# Designing a minibinder against a Telmatospirillum HPt domain

The target was an HPt domain-containing protein from Telmatospirillum, and the sequence used may represent just one domain of it.

Target sequence: MSDKDSVEAAPSVEIDGERHFLVDQERLAILSEALGESKLTELTLTARQSILESAGELRANWQTGDVHAAGRSAHRLVGVAANFGWPALAAVARVIERACHDGTDGRQHAPQFEEILAASLAALSISPAG

Starting binder, 65 residues: SIFDLEFKSDEDFVKAVREAIKKGDPEDFDKLLDAVIDYAKKNPSEAVKEALVEFLEQILKYFNQ

Predicted starting complex, target first:
Amino acid sequence: MSDKDSVEAAPSVEIDGERHFLVDQERLAILSEALGESKLTELTLTARQSILESAGELRANWQTGDVHAAGRSAHRLVGVAANFGWPALAAVARVIERACHDGTDGRQHAPQFEEILAASLAALSISPAG
Amino acid sequence: SIFDLEFKSDEDFVKAVREAIKKGDPEDFDKLLDAVIDYAKKNPSEAVKEALVEFLEQILKYFNQ
Repeated sequence: MSDKDSVEAAPSVEIDGERHFLVDQERLAILSEALGESKLTELTLTARQSILESAGELRANWQTGDVHAAGRSAHRLVGVAANFGWPALAAVARVIERACHDGTDGRQHAPQFEEILAASLAALSISPAG
Repeated sequence: SIFDLEFKSDEDFVKAVREAIKKGDPEDFDKLLDAVIDYAKKNPSEAVKEALVEFLEQILKYFNQ
């Protein structure tokens, strides 16, 4: 890409009028410095697995229409994604969680959720040591 | 809250992190992570690193059951 179109910015998406990075590179860099690459990789793989499991639960809860269970799955996604450096995923999961608090299962957000989930997990490179 | 202010020492930080882990309140985890990371960035000692690992592991444990 030319300089006129600027250096590519870190991938981000707009959710409810606010931009969110797919990956919080600054947080991950700080964690890598503090923990070492090996420990951060271990925790990130665990967080990735937790996110995949919670996403599967959310999809199942949309199929049954279980609003309370969908809300719990979304809450888990918010907690893990926000803390481990996937802010866009956390933001769309918050939208779903809020919908569940308001009495729907949030399934209208499934297309955006799936797009952001796939993009977020693809954007996080496991450290070069992996 | 203990996480609204700068910690006075690494020992105070470690105690505060361990208190938050012991309480197990998920709203504390979400609210405090930025403060915990900020302290660890400024104060990279082995004790602080160990407390940060404990905090992150507890977050995963809580959300995975």

The site was helical. The target's I30, L31, A34, L35, L43, A47, V80 and F84 supplied nonpolar surface, alongside G79, the polar T46, S50, H75 and N83, and the charged E26, R27, K39 and R76. The binder faced it with helices 2 and 3.

All structures and binding effects described here were inferred by computation, and none was observed experimentally. Each candidate was made from the incumbent, the best design up to that point, and compared with it.

## Candidate 1

Changing L to G at position 60 and F to Y at position 63 lowered predicted affinity sharply. In binder helix 3, L60 had rested on the target's T46, A47 and F84, and F63 on R76, G79 and V80. The candidate could not be placed reliably on the target. Glycine removes a side chain and tends to destabilize helices, making it the likelier cause, though neither mutation was tested alone.

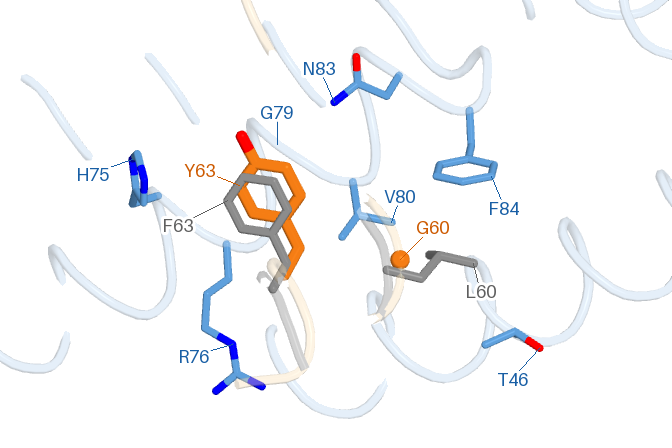
L to G at position 60 and F to Y at position 63, laid onto the earlier pose near target T46, R76, V80 and F84, with old side chains gray, new ones orange and target residues blue. Here and below, any dashes link polar atoms that lie close in one sampled model; a bond that most other predictions lack is treated as absent in the text.

## Candidate 2

L to K at position 33, with L to F at position 52, was expected to hurt binding. The binder's L33, in helix 2, had touched target N83, while L52, in helix 3, had lain against target L35. No trustworthy bound structure emerged, so the contacts could not show whether the new charge, the bulkier ring or both were responsible.

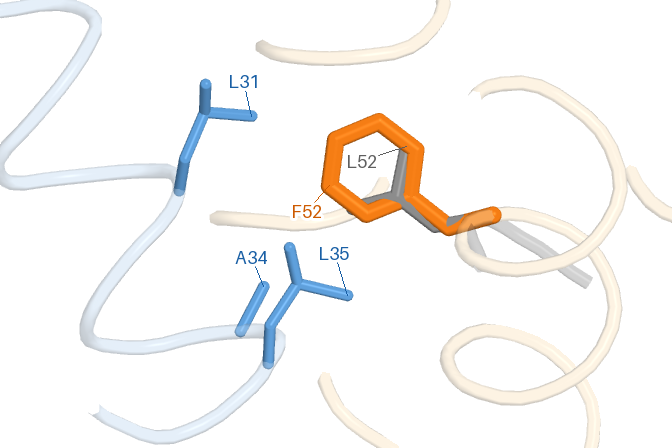
L to F at position 52, with target L31, A34 and L35.

## Candidate 3

Predicted affinity rose with V to I at position 53 and L to M at position 56, both in helix 3. Isoleucine kept the valine's contact with target K39 and also reached L35. Methionine kept the leucine's contacts with target L43 and F84 and added L31. The longer nonpolar side chains probably covered this hydrophobic patch more fully, although their separate contributions were unknown. This candidate became the incumbent.

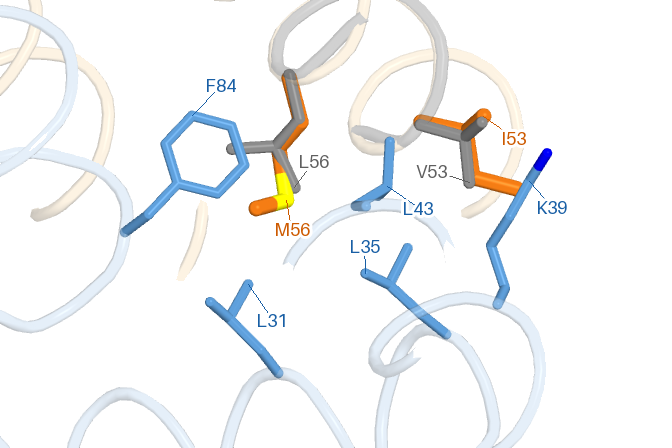
V to I at position 53 and L to M at position 56, among target L31, L35, K39, L43 and F84.

## Candidate 4

With I to Q at position 59, predicted affinity fell. The isoleucine, in helix 3, had packed against target N83 and F84, whereas glutamine only grazed N83. Elsewhere, binder K41 lost contact with target I30. A polar amide was probably a poor substitute for a hydrocarbon beside the F84 ring.

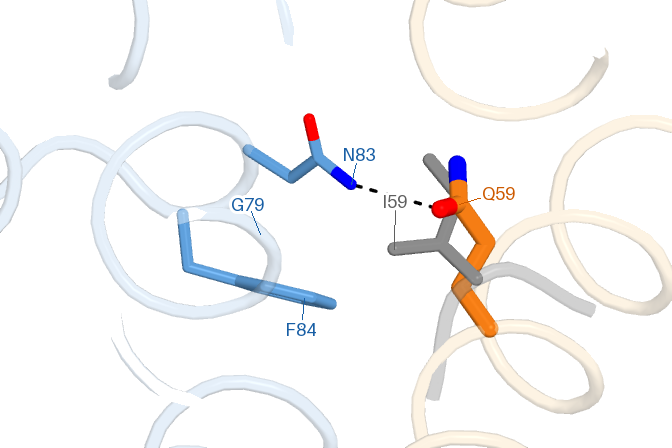
I to Q at position 59, with target G79, N83 and F84.

## Candidate 5

Together, F to I at position 29, D to E at position 30 and M to K at position 56 were expected to hurt badly. The binder's F29 and D30 had only brushed the target around N83, but M56 had nestled among L31, L43 and F84. The new binding arrangement was uncertain. Burying a lysine charge is costly, which suggested position 56 as the cause without isolating it.

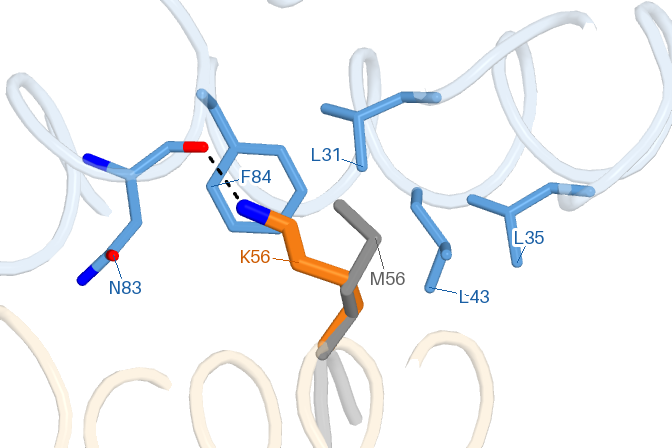
M to K at position 56, with target L31, L35, L43, N83 and F84.

## Candidate 6

L to T at position 33 and F to T at position 63 left predicted affinity about level. Binder T33 stayed against target N83 and added a hydrogen bond to it. T63 kept contact with target R76 and V80 and made a backbone hydrogen bond with R76, but no longer covered G79. Binder M56 also lost target L43. The polar gains may have offset the lost packing, and the incumbent stayed.

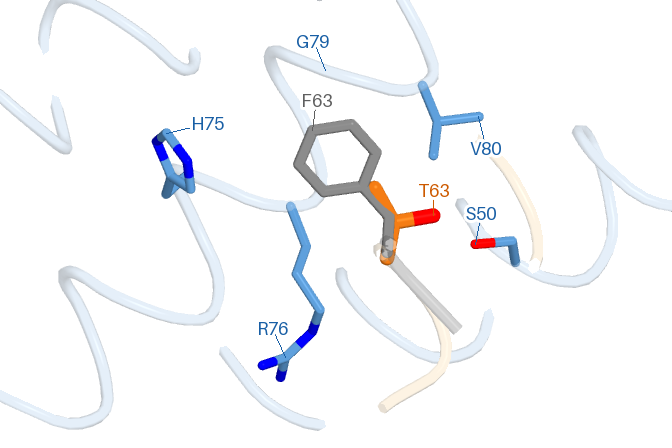
F to T at position 63, with target H75, R76, G79 and V80.

## Candidate 7

Little change in binding was expected from L to S at position 33 plus E to Q at position 57. Serine traded packing on target N83 for hydrogen bonds to R27 and N83. In helix 3, the neutral Q57 gave up the salt bridge to target K39 and merely skimmed L43, which binder M56 no longer touched. Either these changes balanced or each mattered little, and neither mutation was kept.

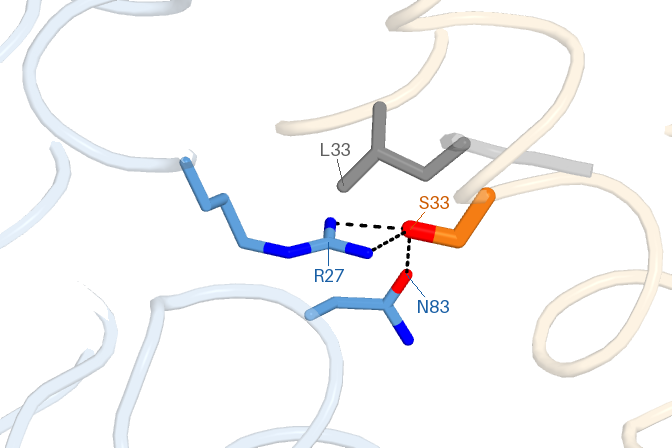
L to S at position 33, with target R27 and N83.

## Candidate 8

D to G at position 30 and F to Y at position 63 were expected to help. In helix 2, D30 had grazed target A82 and N83, and glycine grazed only N83. Tyrosine covered target R76, G79 and V80 just as phenylalanine had. Elsewhere, binder K49 gained a hydrogen bond to the backbone of target L35, perhaps through a small shift in the fit.

Both mutations entered the incumbent, with the credit undivided. Since tyrosine was tolerated here, suspicion in candidate 1 fell more firmly on G60.

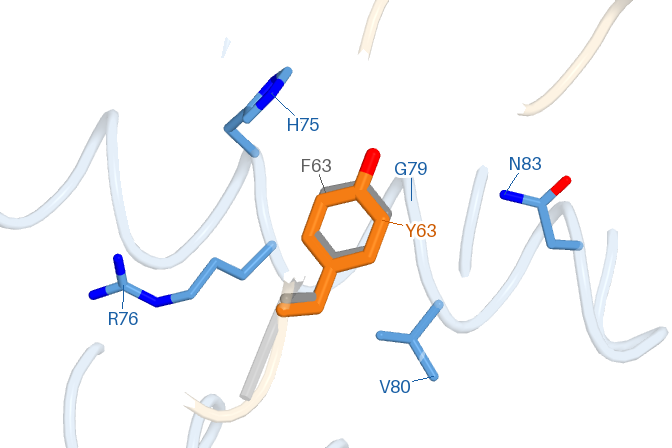
F to Y at position 63, with target R76, G79, V80 and N83.

## Candidate 9

Predicted affinity dropped steeply after L to I at position 33 and L to K at position 60. The binder's leucines had contacted target N83 and the T46, A47 and F84 patch, respectively, and the candidate had no dependable bound pose. The first mutation was chemically conservative, while the second put a charge at a largely nonpolar spot. Read with candidate 1, this suggested that position 60 needed hydrophobic bulk.

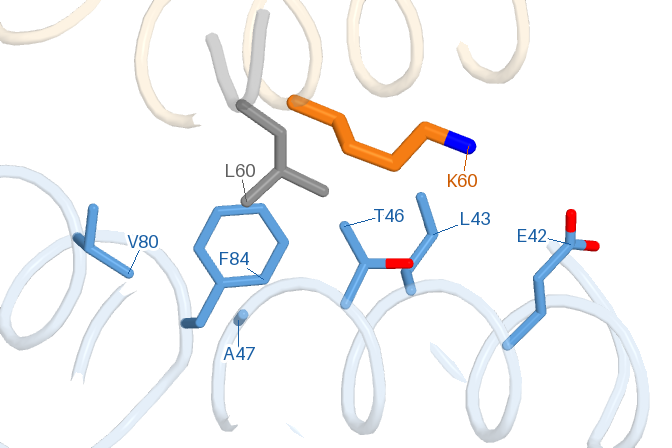
L to K at position 60, with target L43, T46, A47, V80 and F84.

## Candidate 10

On its own, I to V at position 37 was expected to hurt. Both side chains reached from helix 2 to target I30 and L31, so no contact partner was lost. Valine is one carbon smaller and presumably filled the space less snugly.

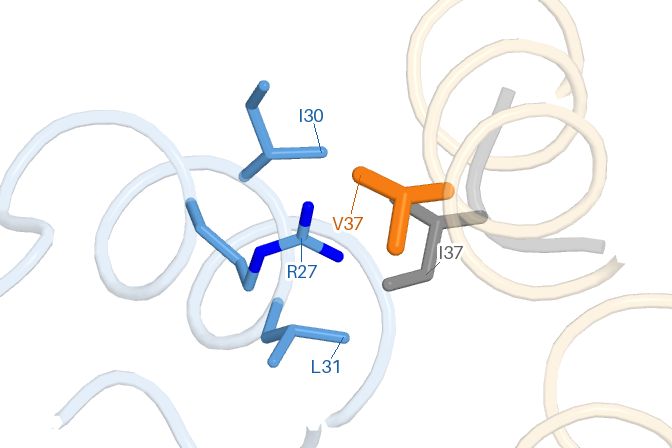
I to V at position 37, with target R27, I30 and L31.

## Candidate 11

F to V at position 13 raised predicted affinity greatly. Neither residue, in binder helix 1, made lasting contact with the target, so the interface contacts did not explain the gain. The smaller side chain may have changed how the binder's own helices packed. This candidate took over as incumbent.

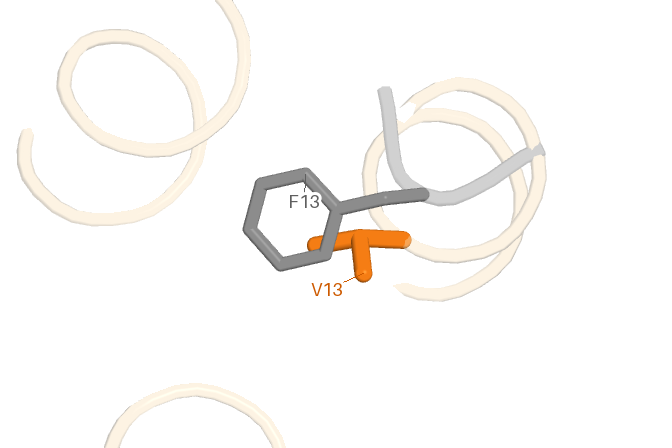
F to V at position 13, with no target residue near enough to draw.

## Candidate 12

L to F at position 33 made no appreciable difference to predicted affinity. The ring kept the contact with target N83 and extended to L31, while binder M56 picked up target L35. The position evidently had room for a larger residue, but the added contacts brought no computed advantage, and leucine stayed.

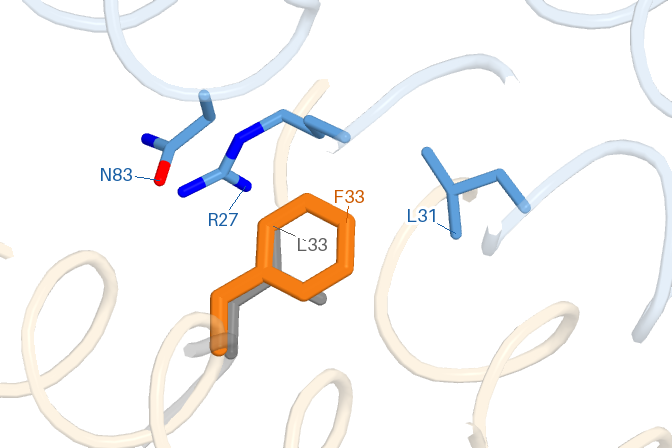
L to F at position 33, with target R27, L31 and N83.

## Candidate 13

Pairing L to F at position 33 with N to S at position 64 was expected neither to help nor to hurt. Binder F33 again reached target L31 as well as N83, and M56 gained L35. Near the end of helix 3, the shorter serine lost the asparagine's hydrogen bond to target S50. Binder E57 also ceased to lie near the like-charged target E42. Comparison with candidate 12 suggested that the hydrogen bond was dispensable. The incumbent was unchanged.

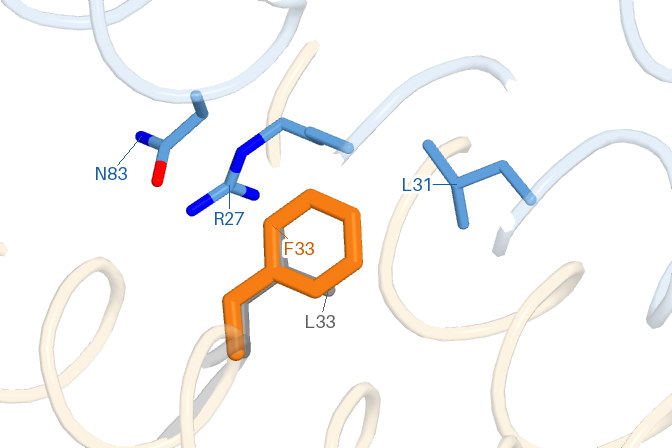
L to F at position 33, beside target R27, L31 and N83.

## Candidate 14

Predicted affinity held roughly steady with R to D at position 18, L to F at position 33 and A to N at position 35. Binder positions 18, in helix 1, and 35, in helix 2, had no persistent target contact before or after. F33 and M56 gained the same contacts as in candidate 12, so the other mutations appeared to add little. None was retained.

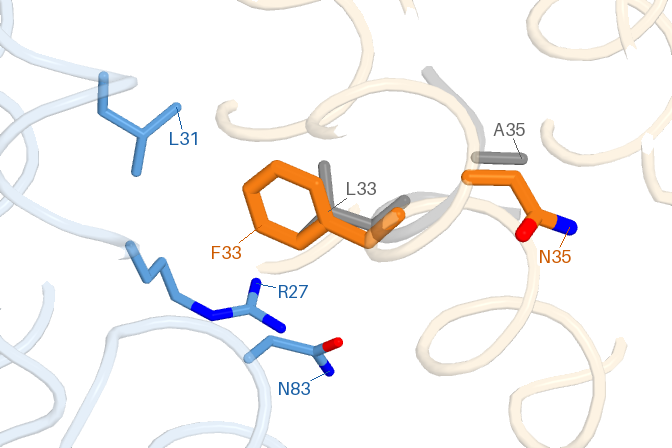
L to F at position 33 and A to N at position 35, with target R27, L31 and N83.

## Candidate 15

A to K at position 47 and Y to H at position 62 had essentially no effect on predicted affinity. Both lay in binder helix 3, but neither engaged the target steadily in either form, which probably explained why even a new charge was tolerated. The incumbent remained.

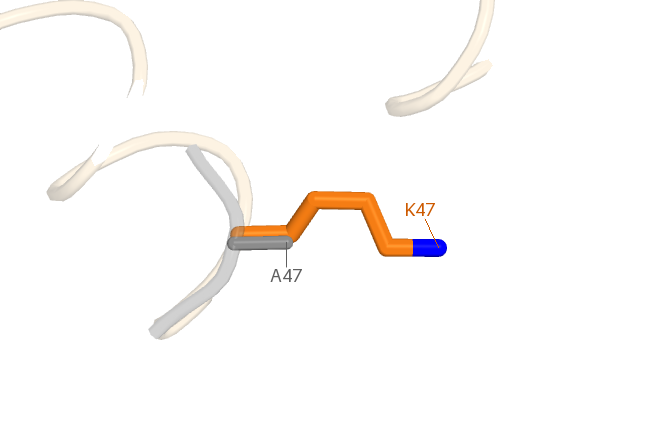
A to K at position 47, with no target residue within drawing range.

## Candidate 16

D to N at position 34 and L to A at position 52 lowered predicted affinity. In helix 2, the salt bridge from D34 to target R27 became a neutral hydrogen bond. Binder L52 had packed against target L31 and L35, whereas alanine scarcely reached L35. Either loss could have been responsible, and relief of the like-charge approach between binder E57 and target E42 did not compensate.

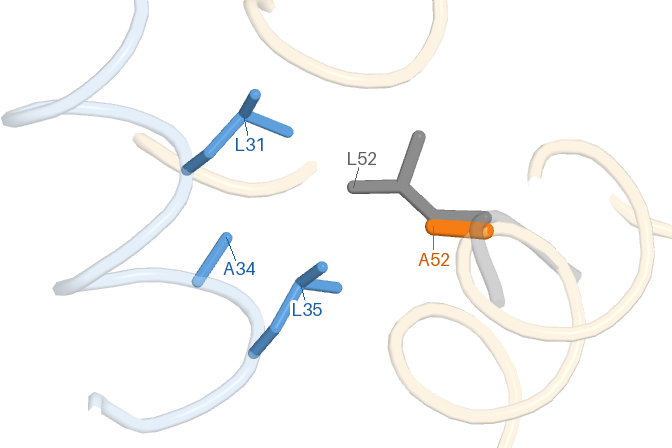
L to A at position 52, with target L31, A34 and L35.

## Candidate 17

F to M at position 29, F to I at position 55 and N to S at position 64 were jointly expected to help. Binder position 29 lost its faint touch on target N83, position 55 remained without steady target contact, and S64 gave up the hydrogen bond to target S50. Binder E57 no longer sat near target E42, but that had also happened without benefit in candidate 13. The contacts thus left the gain unexplained, though replacing the phenylalanines may have altered the binder's internal packing. All three mutations were kept.

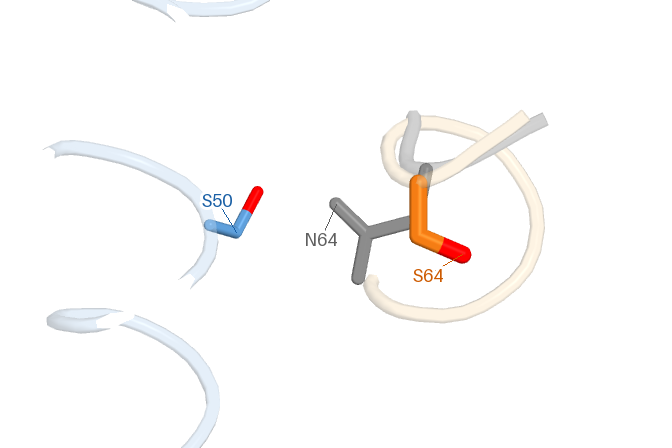
N to S at position 64, with target S50.

## The resulting design

Candidate 17 was the best design overall, combining the mutations of candidates 3, 8, 11 and 17. Its predicted affinity was far above that of the start, and its interface was modelled with confidence.

Final sequence: SIFDLEFKSDEDVVKAVREAIKKGDPEDMGKLLDAVIDYAKKNPSEAVKEALIEIMEQILKYYSQ

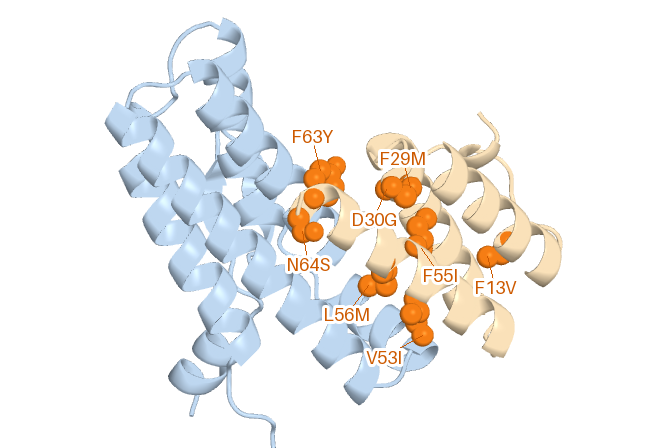
The whole final complex, with the target pale blue, the binder pale orange and side chains that differ from the start as orange spheres.

## What this target wants from a binder

The predictions favored hydrophobic side chains across the target's nonpolar surface. Binder I37 covered target I30 and L31, while L52, I53 and M56 gathered around target L35, with M56 also reaching L31, L43 and F84. Binder I59 lay against target N83, and L60 against T46, A47 and F84. An aromatic ring at binder position 63 covered target R76, G79 and V80, although threonine was tolerated in one pairing.

Polar contacts completed the modelled interface: binder D34 formed a salt bridge with target R27, K41 formed one with E26, and K49 hydrogen-bonded to the L35 backbone. Binder position 33 accepted leucine, phenylalanine and, in pairings, serine or threonine, while the hydrogen bond from position 64 seemed optional. Away from the interface, the predictions strongly favored valine over phenylalanine at position 13.

The clearest things to avoid were valine at position 37 and glutamine at 59, each of which lowered predicted affinity alone. On evidence from combined mutations, the predictions also disfavored lysine at 56 or 60, glycine at 60, and alanine or phenylalanine at 52.